A nanobody against a response regulatory domain

The starting design is a nanobody that lies across two helices of its target, a response regulatory domain-containing protein, and reaches the loops beside them. All structures and outcomes here are predictions from modelling, and none has been checked by experiment.

Target sequence: MDHVDHVMIVDDDREIRALAGNFLKKNGLAVTLAADGRQMRSLLESLSVDLIVLDIMMPGDDGLVLCRELRSGKPRRIPLLLLTARSDDMDRVIGLEMGADDYLVKPFSVIELLARLQALVRREPAGTTRLS

Starting nanobody: QVQLVETGGGLVQAGGSLRLSCVASGGTFSIYIMGWFRQAPGKERDFVAGIVWETGKTYYQDSVKGRFTISRDNAKNTVYLQMNSLKPEDTAVYYCKAILTYLSRPSRLSRVWGRGTLVTVSS

Folding the sequences together gives this model.
């Protein structure tokens, strides 16, 4: 039985969750959607995921706080792609310093999202972090 | 509420130097990162430099590398920007920014801006 890579998308924007989620499913990924940090935490207690896509600009739980949580105290490191706003250079810097593996600036194409996720799945242990 | 106050701006001739300071004060907070942005007339606000508070690791916009140095004083909650070899294109309002958490809301980060300090570099 072939393994199907499982992506969790954490973003408070329903349209982004639906659009990205549907596109990734059509391209051979299993997808779980979370609207906030509470849902993310709850789902991770019962599900195993291969990658997380995390929006850092959410109301309620801040995505940088969630990034910190995902990187502290955990025995396994799930690849983490941050979704950032164009003007958030410092947010991107601190997120990558906390251990995020890559980032994607909103607005983004779902084709670019898929390409970055596929690269993270195939990577050797944590690759080079890019800052721009 | 935390306030960021910039000082050190002014008029300087090309090739000259200025040192900017930004002090964070007001309440109980922990800083994650502080940095500098600048906004030239008619342009968007652009990143200049940042410093990770815990580690001291620094980041710079390419156009200022080698000329500007960011540093911090943890005890004073202060970030500095030493600007050397200034050029007319460095003319802008320089803004301090901090990403921090308040003790009262430890699960939420705040993004705080200063009021800005004008730097004018004459040719």
């Amino acid at each position: 039985m072939d393994h199907v890579d499982h992506v969790m998308i954490v973003d408070d924007d329903r349209e982004i969750r639906a659009l990205a989620g549907n596109f990734l499913k059509k391209n051979g990924l299993a997808v779980t959607l979370a609207a906030d940090g509470r849902q993310m935490r709850s789902l991770l207690e019962s599900l195993s995921v291969d990658l997380i896509v995390l929006d850092i600009m959410m109301p309620g739980d801040d995505g940088l706080v969630l990034c910190r949580e995902l990187r502290s105290g955990k025995p396994r490191r799930i690849p983490l792609l941050l979704l950032t706003a164009r003007s958030d250079d410092m947010d991107r810097v601190i997120g990558l310093e906390m251990g995020a593996d890559d980032y994607l600036v909103k607005p983004f194409s779902v084709i670019e999202l898929l390409a970055r996720l596929q690269a993270l799945v195939r990577r050797e242990p944590a690759g080079t972090t890019r800052l721009s | 509420q935390v306030q960021l106050v910039e000082t050190g701006g002014g008029l300087v001739q090309a090739g000259g130097s200025l040192r900017l300071s930004c002090v964070a004060s007001g309440g109980t907070f922990s800083i994650y990162i502080m940095g500098w942005f600048r906004q030239a007339p008619g342009k968007e606000r652009d990143f200049v430099a940042g410093i990770v508070w815990e580690t001291g690791k620094t980041y710079y916009q390419d156009s200022v590398k080698g000329r500007f140095t960011i540093s911090r004083d943890n005890a004073k909650n202060t970030v500095y920007l030493q600007m050397n070899s200034l050029k007319p294109e460095d003319t802008a309002v320089y803004y301090c920014k901090a990403i921090l958490t308040y003790l009262s809301r430890p699960s939420r980060l705040s993004r705080v801006w200063g009021r800005g300090t004008l730097v004018t570099v004459s040719s």

Numbering is sequential along each chain, with no antibody scheme. On one target helix, Met90, Val93 and Ile94 offer a hydrophobic surface, covered by the nanobody's Ile33, Phe37, Phe47, Val52, Tyr59, Lys97 and Ile99. Lys57 and Tyr59 of CDR2 make polar contacts with target Glu97. Tyr32 of CDR1 and Leu109 of CDR3 reach the other helix, which carries Leu64, Val65 and Arg68, while the nanobody's Arg111 pairs with target Asp62 and Asp91.

The first mutant has leucine in place of Lys97 and lysine in place of Leu109, and it ranks far worse than the starting design. Lys97 packs on target Met90, and Leu109 on Asp62, Leu64 and Val65. The mutant has no reliable pose, but a charge against that leucine and valine is a plausible liability.

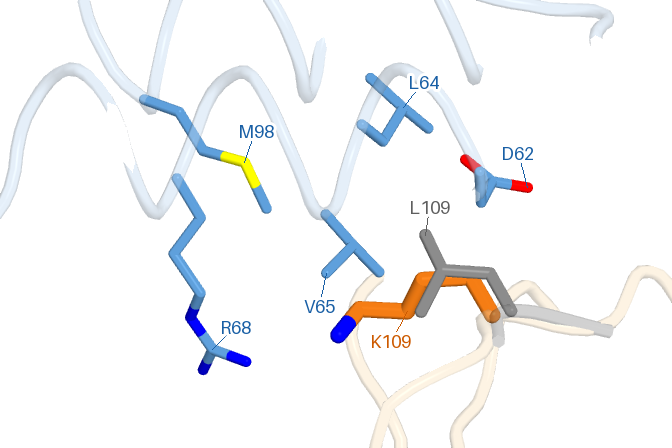
Lysine in place of Leu109, overlaid on the earlier pose near target Asp62, Leu64 and Val65, with the old side chain gray, the new one orange and target residues blue. In every panel, a dashed line is a polar contact in that particular model; the text counts only contacts that most of the models share.

Valine in place of Tyr59, together with lysine in place of Leu109, scores far below the start. Tyr59 rests on target Val93 and hydrogen-bonds to Glu97, a bond valine cannot make. The complex is again uncertain, and either mutation could be responsible.

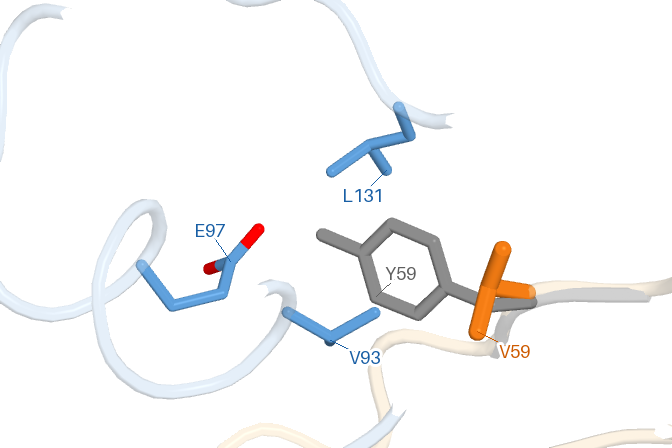
Valine in place of Tyr59, overlaid on the earlier pose near target Val93 and Glu97.

Putting tryptophan in place of both Tyr59 and Ser107 is computed to be unfavorable. Trp59 packs on target Met90 and Val93 but gives up the tyrosine's hold on Glu97. Trp107, like the serine, only grazes the target, so its bulk seems to offer little compensation.

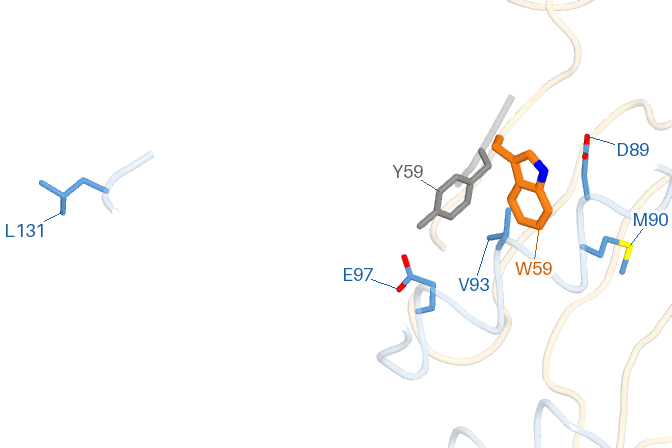
Tryptophan in place of Tyr59, with target Met90, Val93 and Glu97.

With asparagine in place of both Tyr59 and Ser107, the design ranks worse. No dependable pose emerges. Asparagine can form hydrogen bonds, but it is probably too short to span target Val93 and Glu97 as the tyrosine does.

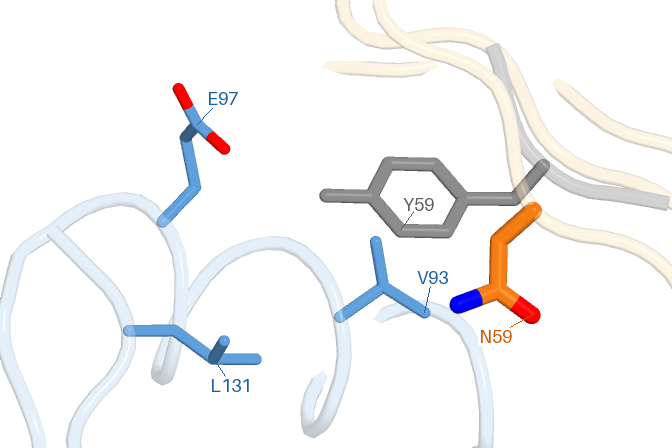
Asparagine in place of Tyr59, with target Val93 and Glu97.

Isoleucine in place of Lys97 and asparagine in place of Arg111 together score far below the start. The binding mode becomes uncertain. Two positive charges disappear from beside an acidic part of the target, and the loss of Arg111's salt bridges to Asp62 and Asp91 is a likely cost.

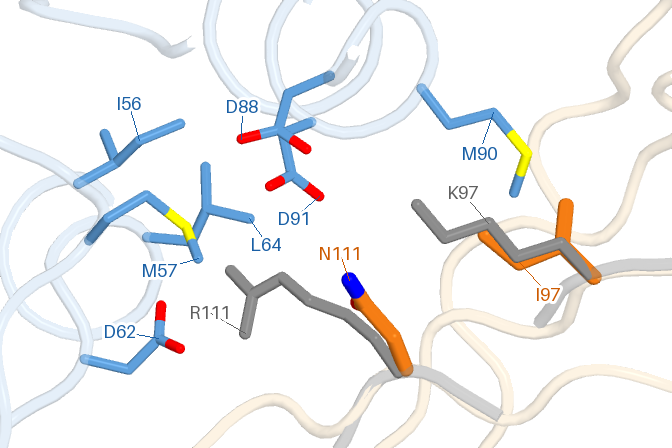
Asparagine in place of Arg111 and isoleucine in place of Lys97, overlaid on the earlier pose near target Asp62, Met90 and Asp91.

A mutant with arginine in place of Ile99, histidine in place of Arg108 and glutamine in place of Leu109 ranks far worse. Arg108 is peripheral, but Ile99 packs on target Met90 and Asp91, and Leu109 covers Leu64 and Val65. Making both polar may explain why the model cannot settle on a pose.

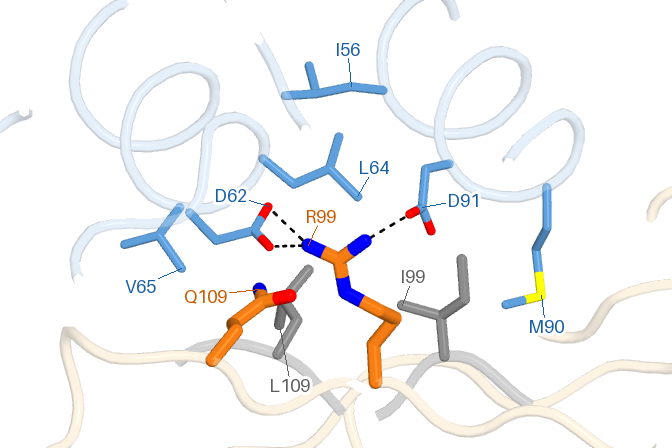
Arginine in place of Ile99 and glutamine in place of Leu109, with target Leu64, Val65, Met90 and Asp91.

Asparagine in place of Ser107, proline in place of Arg108 and glycine in place of Leu109 are computed to be strongly unfavorable as a set. The placement is unreliable. Glycine removes the only side chain of the three that packs firmly, and proline and glycine could also reshape CDR3.

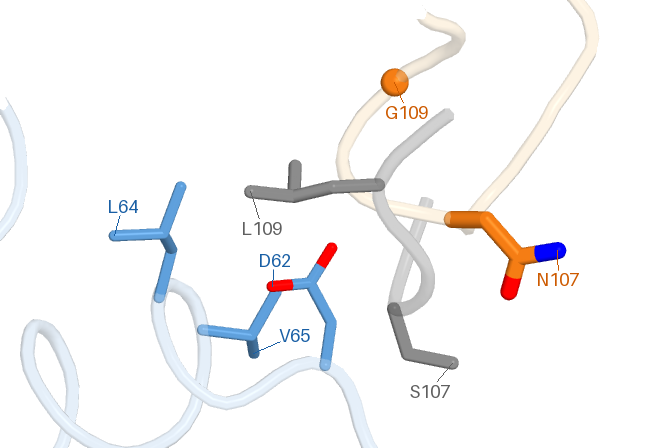
Glycine in place of Leu109 and asparagine in place of Ser107, with target Asp62, Leu64 and Val65.

Arginine in place of Leu109, on its own, scores far below the start, showing that this position alone can undo the predicted pose. The nearby target Asp62 might seem to invite a positive charge, but Leu64 and Val65 apparently call for a nonpolar partner, and Arg68 may add repulsion.

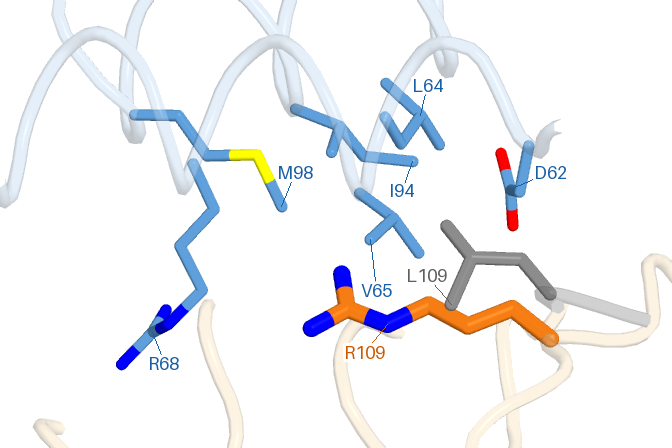
Arginine in place of Leu109, with target Asp62, Leu64, Val65 and Arg68.

The mutant with tryptophan in place of Tyr32, serine in place of Glu54 and arginine in place of Ser107 ranks better and becomes the current lead. Trp32 loses the tyrosine's hydrogen bond to target Arg68 but still packs on Arg68, Ile94 and Met98, and its larger ring now reaches Leu64 and Val65. Where Ser107 only brushes the surface, Arg107 packs on Val65 and forms a salt bridge with Glu69, despite lying near the target's positive Arg41. Neither residue at position 54 makes a lasting contact. Wider packing and the new ion pair may both help, but their shares cannot be separated.

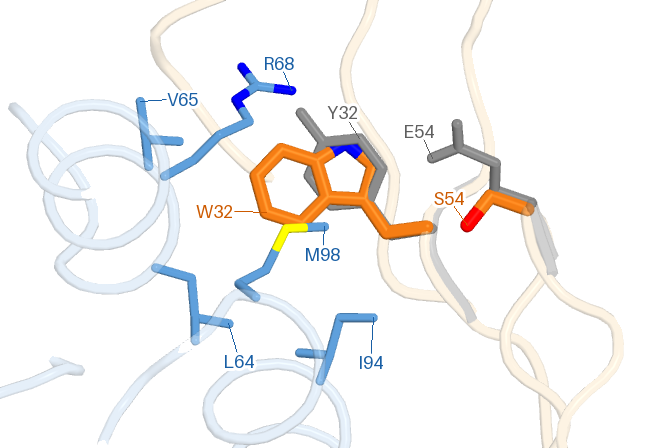
Tryptophan in place of Tyr32 and serine in place of Glu54, with target Leu64, Val65, Arg68, Ile94 and Met98.

On this background, arginine in place of Leu109 ranks far worse than the current lead. Leu109 still covers target Asp62, Leu64 and Val65 in the lead, and the mutant again lacks a credible pose. The site seems no more hospitable to a charge than before.

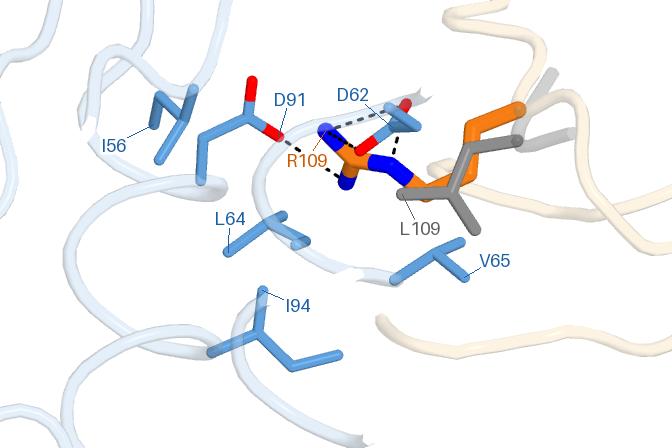
Arginine in place of Leu109, with target Asp62, Leu64, Val65 and Ile94.

Methionine in place of Ile33 is computed to be favorable and is carried forward. In the preceding lead, Ile33 packs on target Met90 and Val93. Met33 keeps both and reaches Ile94, which the isoleucine touches in the starting model. A longer, unbranched side chain probably follows this hydrophobic surface more easily.

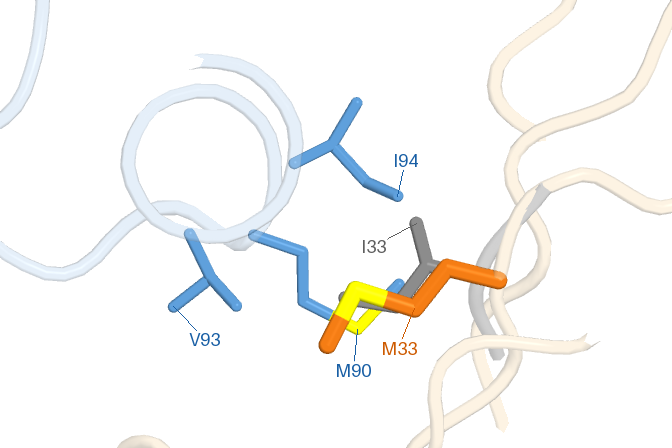
Methionine in place of Ile33, with target Met90, Val93 and Ile94.

Glycine in place of Leu109 scores below the current lead. The nanobody stays docked, but Gly109 merely skims target Asp62, and the packing on Leu64 and Val65 is gone. This suggests that the leucine's hydrophobic bulk is useful in itself, beyond being uncharged.

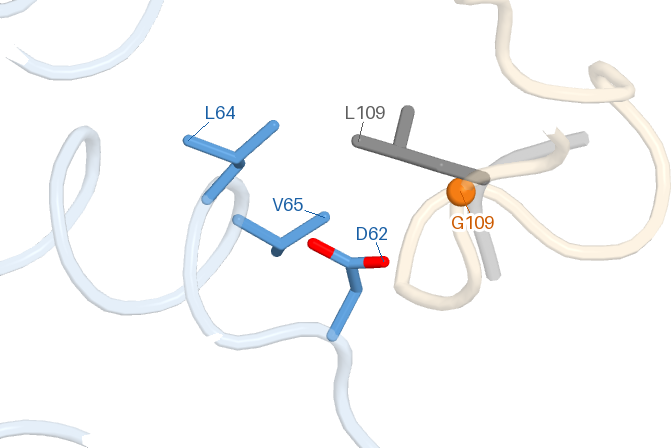
Glycine in place of Leu109, with target Asp62, Leu64 and Val65.

With leucine in place of Lys97 and tryptophan in place of Arg108, the design ranks far worse. There is no trustworthy pose to inspect. Arg108 only grazes target Gly60, while Lys97 lies on Met90 near several aspartates. Every mutant so far that makes position 97 nonpolar has fared badly, which hints that the charge matters, though each carries another mutation too.

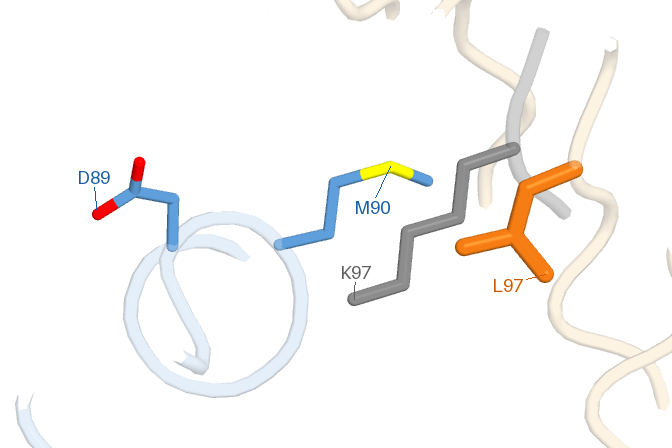
Leucine in place of Lys97, with target Asp89 and Met90.

Histidine in place of Arg107, combined with isoleucine in place of Arg111, is computed to be strongly unfavorable. In the current lead, Arg107 forms salt bridges with target Asp61 and Glu69 and a backbone hydrogen bond with Asp62, while Arg111 pairs with Asp62 and Asp91. Both replacements make only glancing contact. Elsewhere, the nanobody's Lys97 picks up target Asp91, and Ile99 gains Ile94 as Val52 loses it. These shifts apparently cannot make up for the lost ion pairs.

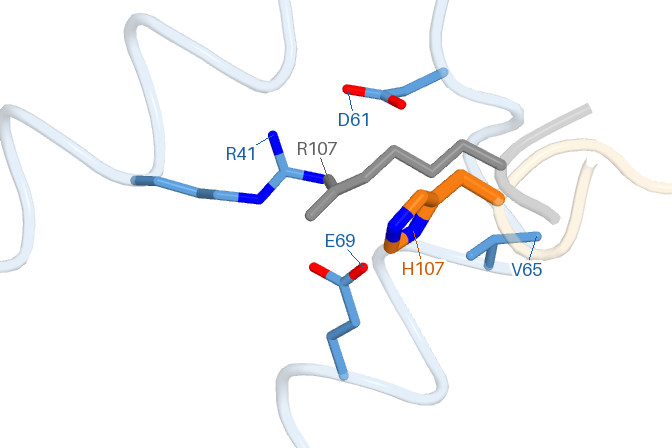
Histidine in place of Arg107, with target Arg41, Asp61, Val65 and Glu69.

Isoleucine in place of Val52 and proline in place of Leu103 together score above the current lead, and both are kept. Val52 packs on target Ile94 and Glu97, whereas Ile52 touches only Glu97, and the nanobody's Ile99 takes up Ile94. Position 103 has no steady target contact before or after. Proline might stiffen CDR3, but the contacts do not clearly explain the gain.

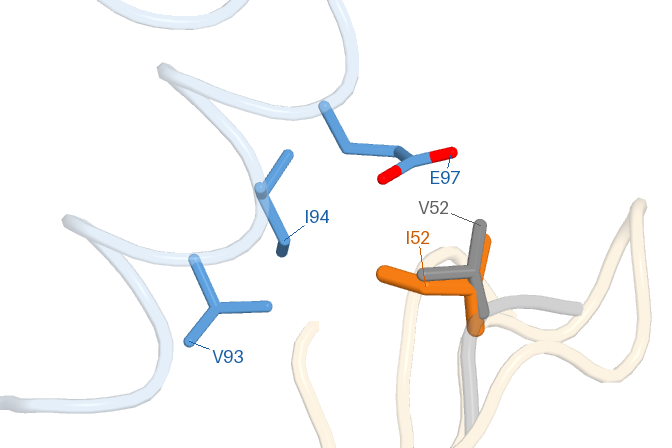
Isoleucine in place of Val52, with target Val93, Ile94 and Glu97.

That mutant is the best design overall. It ranks far better than the start, has a confidently predicted interface, and carries the new residues Trp32, Met33, Ile52, Ser54, Pro103 and Arg107.

Final nanobody: QVQLVETGGGLVQAGGSLRLSCVASGGTFSIWMMGWFRQAPGKERDFVAGIIWSTGKTYYQDSVKGRFTISRDNAKNTVYLQMNSLKPEDTAVYYCKAILTYPSRPRRLSRVWGRGTLVTVSS

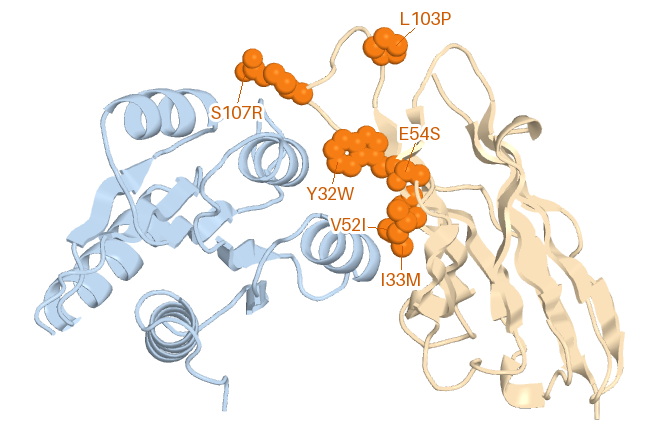
The final complex, with the target pale blue, the nanobody pale orange and side chains that differ from the start as orange spheres.

Against this target, the predictions favor a hydrophobic center with positive charges along its acidic edge. Target Met90, Val93 and Ile94 suit a flexible methionine at nanobody position 33, supported by Phe37, Phe47 and Ile99. The patch around target Leu64 and Val65 suits leucine at 109 and accommodates a broad aromatic ring at 32, which also covers Arg68 and Met98.

At the edges, the preferred designs have long basic side chains at nanobody positions 97, 107 and 111, facing target Asp88, Asp61, Asp62 and Asp91, and they keep Lys57 and Tyr59 on target Glu97. The clearest thing to avoid is arginine at 109, or removing that side chain altogether. The predictions also disfavor replacing Tyr59 or neutralizing the basic residues at 97, 107 and 111, although that evidence comes only from combined mutations.